The target is the plasmid stabilization protein ParE from Caulobacteraceae.

Target sequence: MRRLEIARKARRDIDHLLWESQKLHGPRAAERYQRLISVAFSDLRSDPACPTSRPGEIGDLRLYALRVPARRLKGADRVSAPPHVVAYRFDDDRVMILRLLHEAMDLPDHLRLAASAEDGEA

Starting nanobody, numbered sequentially rather than by an antibody scheme: QVQLQESGGGLVQAGGSLRLSCAASGTTDDIIVMGWYRQAPGKEREFVATIYEGGNTYYADSVKGRFTISRDNAKNTVYLQMNSLKPEDTAVYYCAVNLLLSPDSAYWGQGTQVTVSS

Computed backbone of the complex, before any changes:
Amino acid sequence: MRRLEIARKARRDIDHLLWESQKLHGPRAAERYQRLISVAFSDLRSDPACPTSRPGEIGDLRLYALRVPARRLKGADRVSAPPHVVAYRFDDDRVMILRLLHEAMDLPDHLRLAASAEDGEA
Amino acid sequence: QVQLQESGGGLVQAGGSLRLSCAASGTTDDIIVMGWYRQAPGKEREFVATIYEGGNTYYADSVKGRFTISRDNAKNTVYLQMNSLKPEDTAVYYCAVNLLLSPDSAYWGQGTQVTVSS
Repeated sequence: MRRLEIARKARRDIDHLLWESQKLHGPRAAERYQRLISVAFSDLRSDPACPTSRPGEIGDLRLYALRVPARRLKGADRVSAPPHVVAYRFDDDRVMILRLLHEAMDLPDHLRLAASAEDGEA
Repeated sequence: QVQLQESGGGLVQAGGSLRLSCAASGTTDDIIVMGWYRQAPGKEREFVATIYEGGNTYYADSVKGRFTISRDNAKNTVYLQMNSLKPEDTAVYYCAVNLLLSPDSAYWGQGTQVTVSS
């Protein structure tokens, strides 16, 4: 599997998402959502060009909706209708997670900022 | 893989204070969330508090205002300051951490006993 790199903005997205889930739905819900994110990242490390991901509108960015891996989580691990999308890039060596964005956000504007930040951020 | 070392438990009178610590080692993965759970004899393990890498916290209703969770990311260590302790706080306290890349349950420590006498 490729190495996984998580941009600072993506870490903040994950942190906020999990904290909000716990606040709204309790610690068990946050644990399930964290597991879902972990499964999604594993999917991308295994096959970052998989048919269930799609090209983004900007550069070589790709999008992977959490609803895709959510279909494999059942019973106690189930996450109902997760609204987030992983924005990422990859090369031969690594998968770079850039953002986790809510699908209701204006994705083109946020994806342009994610692409610029990854390229220019130290 | 992940090793968790709790400390700071003990016997204390009601109204007293204790500070628990838990150091995590044995991983290069990000510890996205650290927390405390507790289990009294004959009861199910219950949530106490969590703290996220960015500093956001969440508490069980039964401990709000009395307990404070904090973490030192450089040391991969989480703390629980327990004030105004009550006999119903008597339990084994477990440290738990979640790794971002682990698809399974949280990693758990061995637990530390907290006993609050009336």

All structures and binding effects here are computed, not measured.

## Trial 1: Positions 32 and 50

Do the binder changes I32Y and T50Y improve recognition of the target?

Result: No, predicted recognition worsens sharply. In the template (the best design so far), Ile32 in CDR1 rests against target Ile14 and Leu18, and Thr50 in CDR2 hydrogen-bonds to target Gln22. The variant finds no reliable binding position, perhaps because one or both rings are too bulky. The template stays.

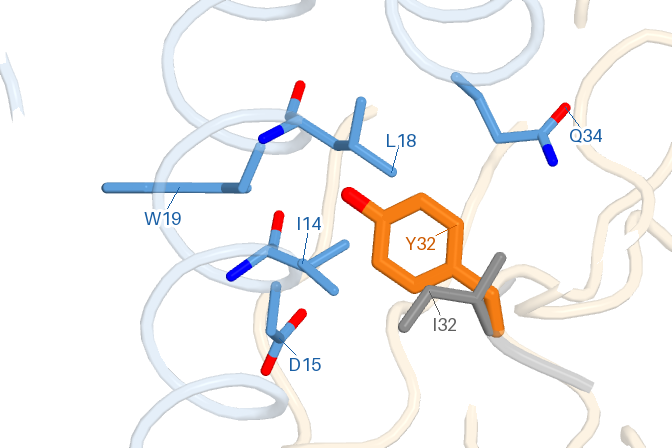
I32Y overlaid on the earlier design's pose near target Ile14 and Leu18, with the old side chain gray, the new one orange and target residues blue. The close-ups each come from a single predicted structure, whose polar contacts are dashed; the description keeps to bonds found in a majority of the models.

## Trial 2: Position 106

Should A106K be considered a downgrade?

Result: No, a predicted upgrade. Ala106 in CDR3 has no stable partner, whereas the long, positive lysine forms a salt bridge with target Glu31. Binder Asp104 also gains one with target Arg35. This charge pairing likely explains the gain, and A106K enters the template.

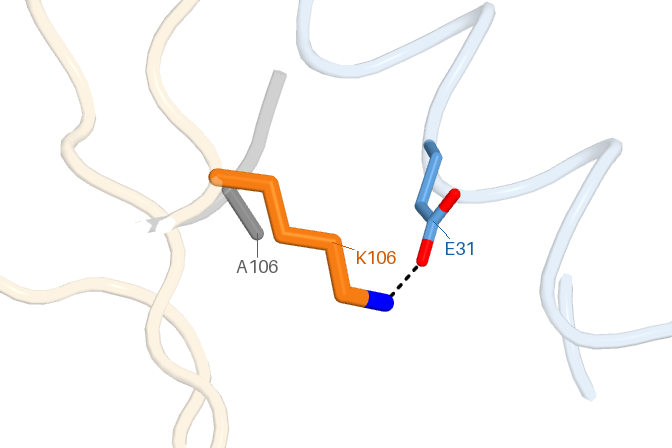
A106K beside target Glu31.

## Trial 3: Positions 54, 101 and 102

Do G54K, L101T and S102N help or hurt?

Result: Neither, by prediction. Lys54 keeps glycine's backbone hydrogen bond to target Asp15 and adds packing there. In CDR3, the smaller Thr101 only grazes target Leu4, which leucine packed against, and position 102 remains peripheral. At target Arg11, new CDR1 contacts replace binder Asp30's salt bridge. Gains and losses may cancel, and the template stands.

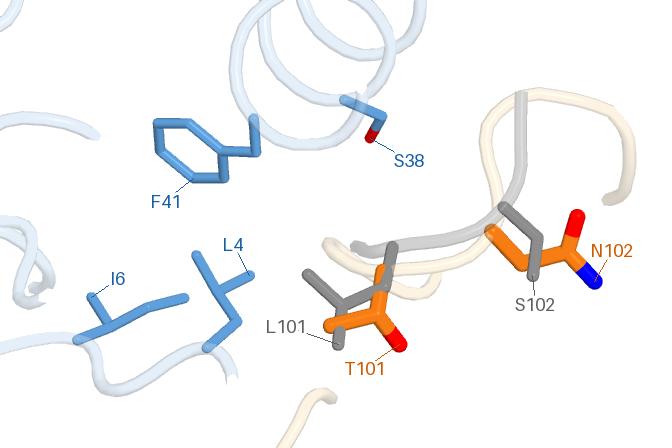
L101T and S102N near target Leu4 and Ser38.

## Trial 4: Positions 52, 100 and 102

Would Y52L, L100M and S102D tighten or loosen the grip?

Result: Loosen it greatly, the model predicts, with no convincing complex formed. Tyr52 in CDR2 had hydrogen-bonded to target Gln22 and the Leu18 backbone, which leucine's side chain cannot do. Leu100 had nestled against target Ile6 and Ile14. No single change can be blamed, and none is kept.

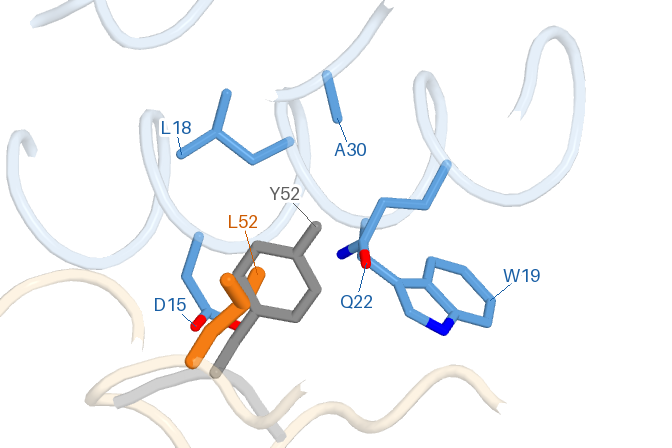
Y52L near target Leu18, Trp19 and Gln22.

## Trial 5: Positions 30, 58 and 98

Do D30L, Y58R and N98D improve recognition?

Result: No, predicted recognition is essentially unaffected. Leu30 trades a salt bridge with target Arg11 for packing. Arg58 gives up tyrosine's contact with target Lys23 but hydrogen-bonds to Gln22, while position 98 stays marginal. CDR3 gains packing on target Phe41 as framework contacts fade. The template remains.

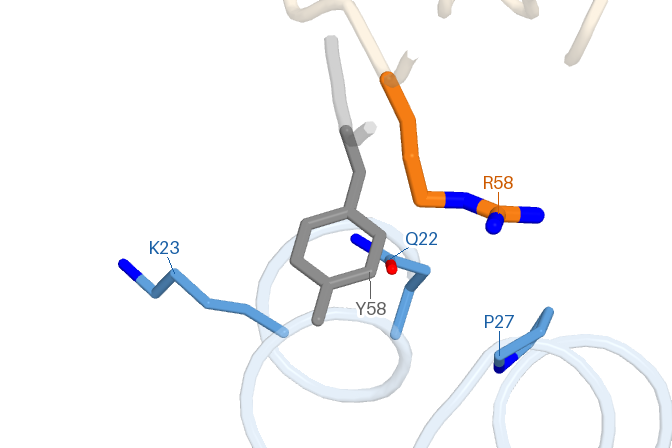
Y58R near target Gln22, Lys23 and Pro27.

## Trial 6: Positions 30 and 54

Is the variant with D30N and G54E a downgrade?

Result: No, a predicted lateral move. Neutral Asn30 holds target Arg11 by a hydrogen bond instead of a salt bridge. Glu54 keeps the backbone bond and adds packing on target Arg12 and Asp15, whose opposite charges may offset each other. Neither change is adopted.

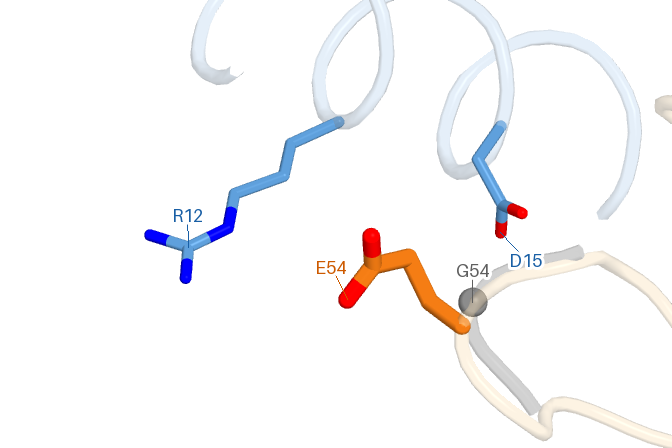
G54E beside target Arg12 and Asp15.

## Trial 7: Positions 52 and 53

Do Y52W and E53N help or hurt?

Result: They hurt in the prediction. Trp52 still bonds to target Gln22 and reaches Ala30, but loses the bond to Leu18's backbone. Asn53 replaces a like-charge encounter with target Asp15 with a backbone bond, yet forfeits the Arg11 salt bridge. Either loss could matter, and the template stays.

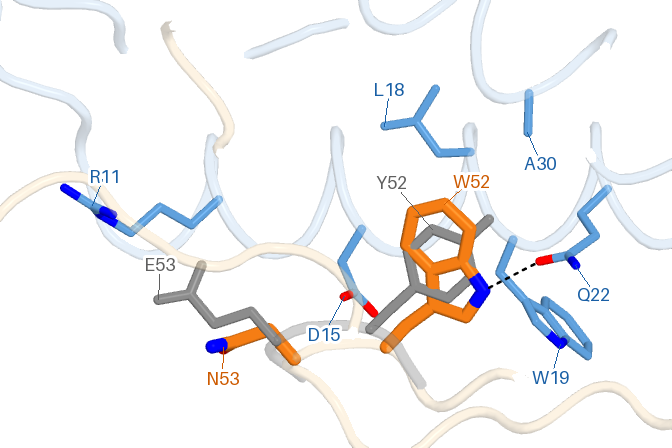
Y52W and E53N near target Arg11, Asp15, Leu18 and Gln22.

## Trial 8: Positions 32, 53 and 54

Would I32N, E53Y and G54L tighten or loosen the grip?

Result: Tighten it, as modelled. Asn32 exchanges packing on target Ile14 for a hydrogen bond to Arg11. Tyr53 gives up the salt bridge but lies against target Arg11, and its backbone bonds to Asp15 without glutamate's repulsion. Leu54 covers target Arg11, Arg12 and Asp15.

Uncharged bulk may suit this patch of mixed charges, since arginine's long stem offers a packing surface. The credit cannot be divided, and all three changes join the template.

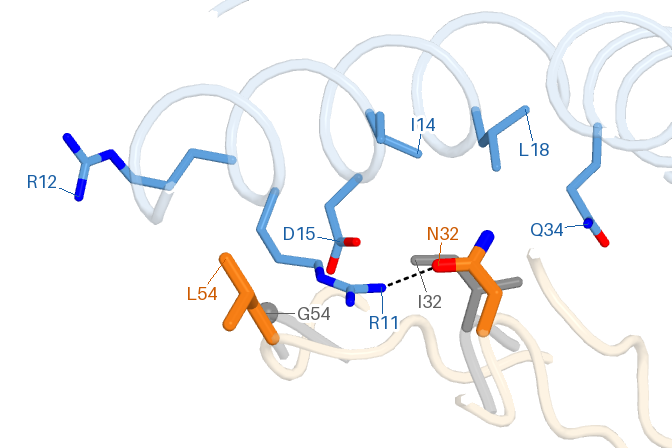
I32N and G54L near target Arg11, Arg12, Ile14 and Asp15.

## Trial 9: Position 56

Does N56D improve recognition?

Result: No, predicted recognition holds steady. The similarly shaped asparagine and aspartate both lean on target Trp19. The salt bridge from binder Asp104 to target Arg35 disappears without evident cost. Asn56 stays.

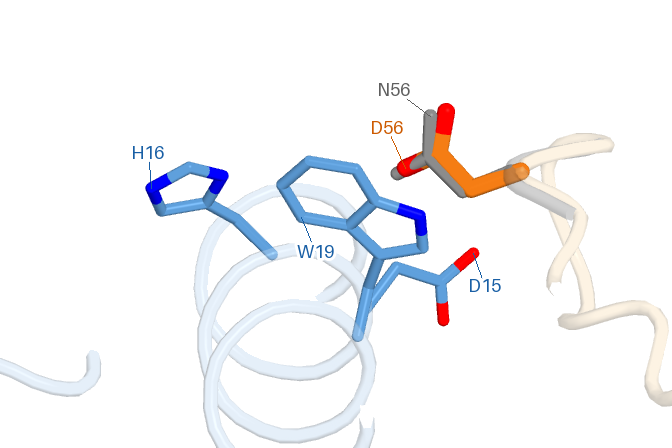
N56D beside target Trp19.

## Trial 10: Position 54

Should L54R be considered a downgrade?

Result: Yes, a predicted downgrade. Arginine preserves the contacts with target Arg12 and Asp15, but loses packing on Arg11 and brings positive charge close to Arg12. Both may contribute, although lysine here was tolerated among other changes in trial 3. Leu54 stays.

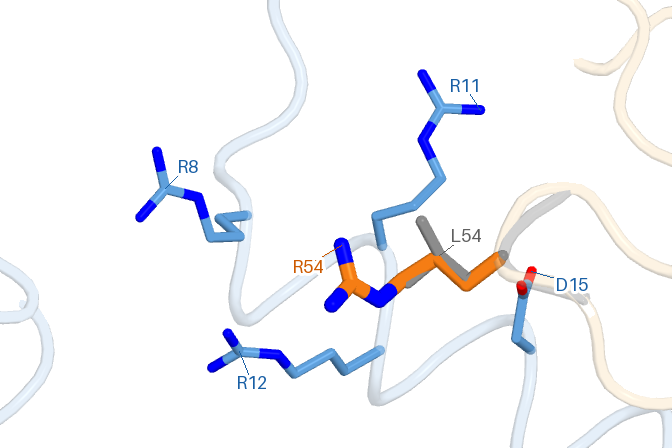
L54R near target Arg11, Arg12 and Asp15.

## Trial 11: Position 52

Does Y52R help or hurt?

Result: Neither, according to the model. Arginine retains target Trp19 and the Gln22 hydrogen bond but releases Asp15 and Leu18, and binder Thr50 loses Gln22. New hydrogen bonds from binder Ile31's backbone to target Arg11 and from binder Asn98 to target Gln34 may compensate. Tyr52 stays.

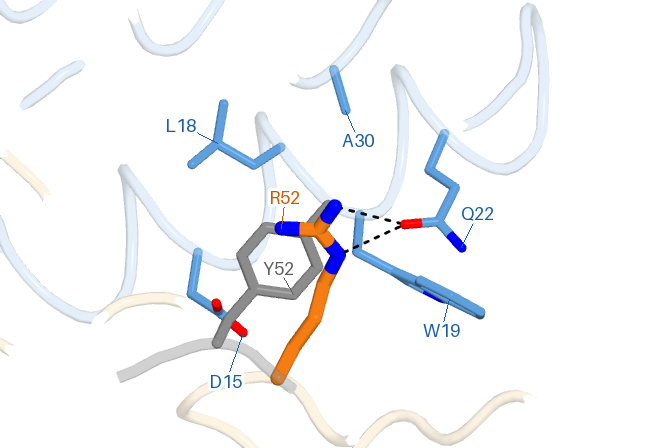
Y52R near target Leu18, Trp19 and Gln22.

## Trial 12: Positions 33 and 56

Would V33T and N56S tighten or loosen the grip?

Result: They are predicted to tighten it. Val33 in CDR1 only brushes target Gln34, whereas threonine, similar in size but bearing a hydroxyl, hydrogen-bonds to it. Ser56 keeps asparagine's packing on target Trp19. The new bond is a plausible cause, though neither change is tested alone. Both enter the template.

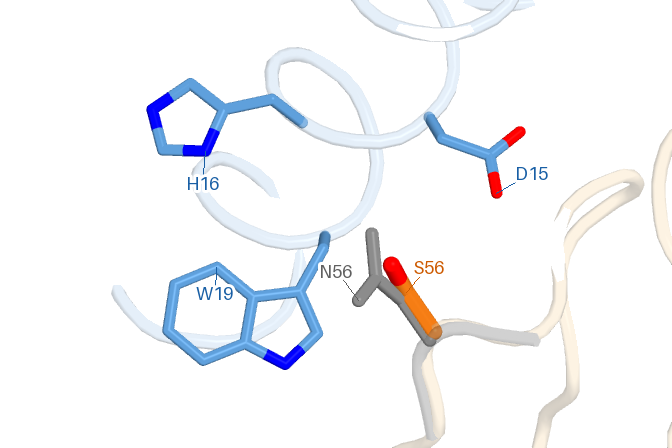
N56S beside target Trp19.

## Trial 13: Positions 50 and 103

Do T50I and P103Y improve recognition?

Result: No, predicted recognition worsens. Lacking a hydroxyl, Ile50 loses the hydrogen bond to target Gln22. Tyr103 retains proline's contacts with target Arg35 and Val39, but not Ser38. Hydrogen bonds from binder Thr33 and Tyr52 also vanish, suggesting a wider disturbance. The template stands.

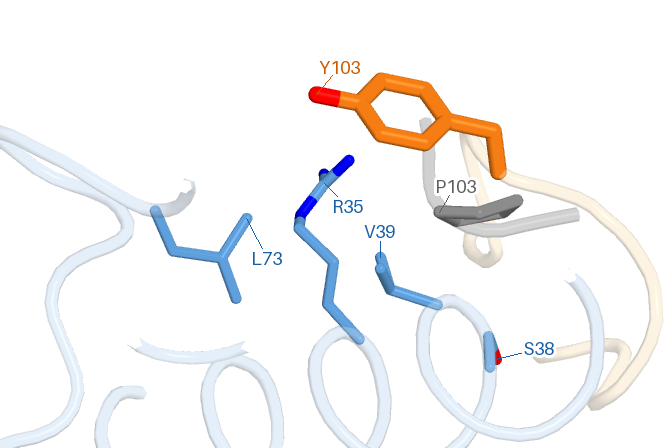
P103Y near target Arg35, Ser38 and Val39.

## Trial 14: Positions 52, 102 and 106

Is the variant with Y52Q, S102L and K106H a downgrade?

Result: Yes, a downgrade in the model. Gln52 loses tyrosine's hydrogen bonds and its packing on target Trp19. Shorter, mostly neutral His106 cannot sustain the salt bridge to target Glu31, while Leu102, like serine, only skims target Ser38. The losses at 52 and 106 are the likelier causes. Nothing is kept.

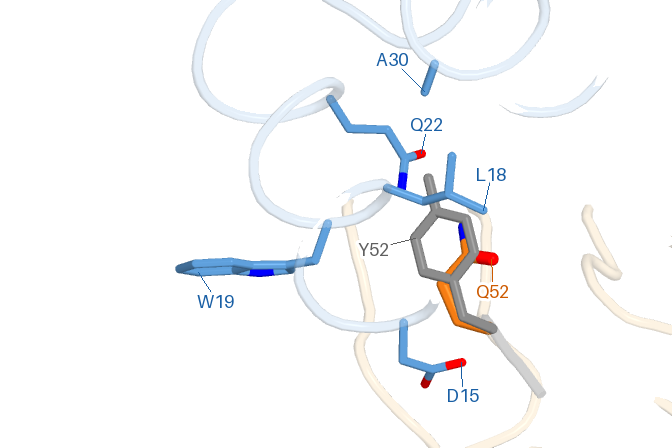
Y52Q near target Asp15, Leu18 and Trp19.

## Trial 15: Positions 50, 53 and 98

Do T50R, Y53H and N98R help or hurt?

Result: They are predicted to hurt. Arg50 keeps the bond to target Gln22, adding another to Pro27's backbone and a salt bridge to Glu31. His53 preserves tyrosine's contacts, and Arg98 now presses on target Gln34. These richer contacts do not explain the decline. The template remains.

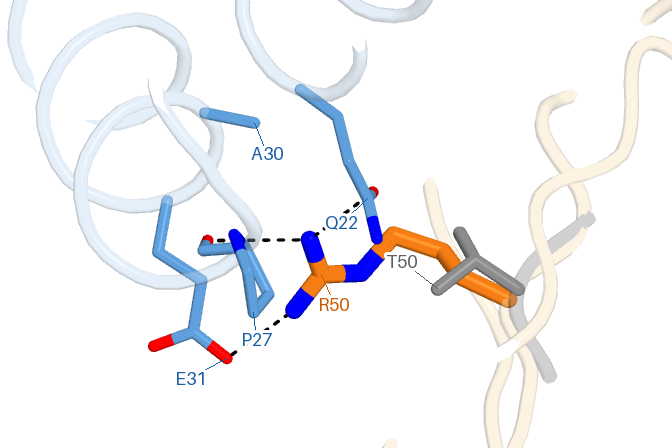
T50R near target Gln22, Pro27 and Glu31.

## Trial 16: Positions 54 and 56

Would L54V and S56D tighten or loosen the grip?

Result: Loosen it, by prediction. Val54 keeps leucine's partners with a smaller side chain. Asp56 still meets target Trp19 but puts negative charge near Asp15. Repulsion is possible, yet aspartate here was harmless in trial 9, so valine may also matter. Neither change is retained.

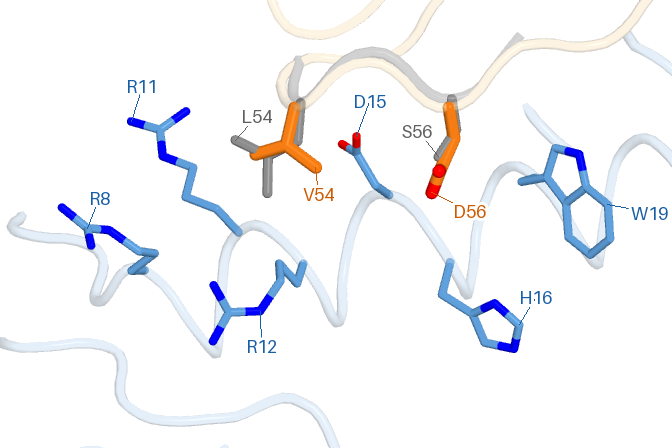
L54V and S56D near target Arg12, Asp15 and Trp19.

## Trial 17: Positions 52, 99 and 103

Do Y52L, L99N and P103I improve recognition?

Result: No, predicted recognition falls steeply. Leu52 keeps tyrosine's packing but none of its hydrogen bonds. The backbone bond at position 99 moves from target Gln34 to Ser38, and Ile103 leaves target Arg35, Ser38 and Val39 for Ser42. CDR3 appears to slip along the helix, perhaps partly for want of proline's rigidity. The template stays.

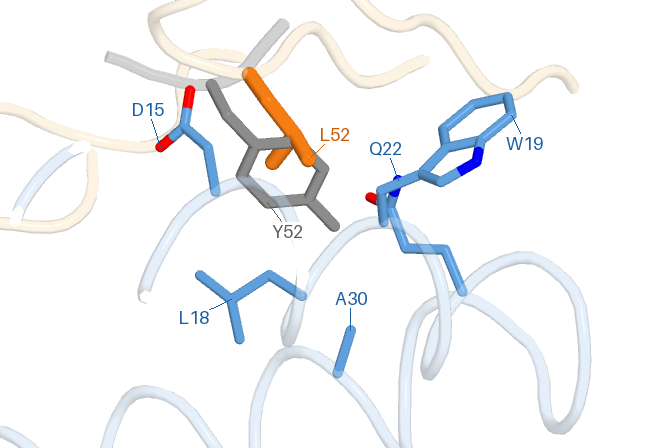
Y52L near target Leu18, Trp19 and Gln22.

## Trial 18: Position 52

Should Y52K be considered a downgrade?

Result: Yes, a severe predicted downgrade, with no dependable bound position. Since arginine is tolerated, positive charge alone is an unlikely cause. Lysine lacks the flat, hydrogen-bonding group that tyrosine and arginine can present to target Trp19 and Gln22. Tyr52 stays.

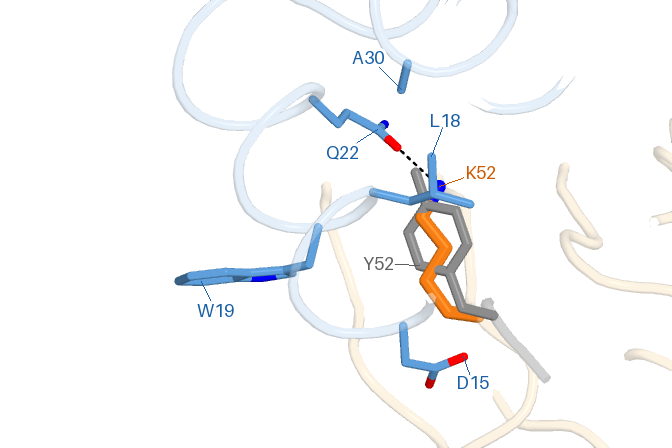
Y52K near target Leu18, Trp19 and Gln22.

## What this target wants

The best design comes from trial 12 and carries I32N, V33T, E53Y, G54L, N56S and A106K. It is predicted to bind far better than the start, with a confidently modelled interface.

Final sequence: QVQLQESGGGLVQAGGSLRLSCAASGTTDDINTMGWYRQAPGKEREFVATIYYLGSTYYADSVKGRFTISRDNAKNTVYLQMNSLKPEDTAVYYCAVNLLLSPDSKYWGQGTQVTVSS

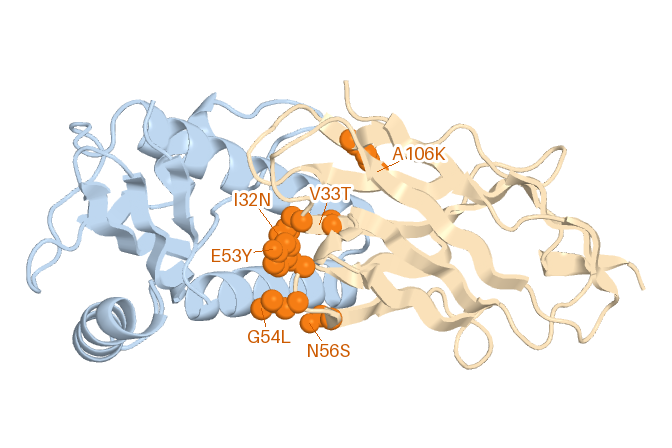
The final complex, with the target pale blue, the binder pale orange and side chains that differ from the start as orange spheres.

In CDR2, the predictions favor Tyr52, which packs on target Asp15, Leu18 and Trp19 and hydrogen-bonds to Gln22 and the Leu18 backbone. Only arginine matches it among the replacements tried. They also favor a small hydroxyl at binder position 50 for target Gln22, uncharged bulk at 53 and 54 over target Arg11, Arg12 and Asp15, and serine at 56 against target Trp19.

In CDR1, they favor small polar residues at 32 and 33, facing target Gln34. In CDR3, they favor Lys106 opposite target Glu31, alongside the original Leu100 on target Ile6 and Phe41, Pro103 on target Ser38 and Val39, and Asp104 opposite target Arg35. Apart from Lys106 and Tyr52, most of this evidence comes from grouped changes.

The predictions argue against lysine at 52 and arginine at 54, and more tentatively against leucine at 52, larger residues at 50 and replacing Pro103.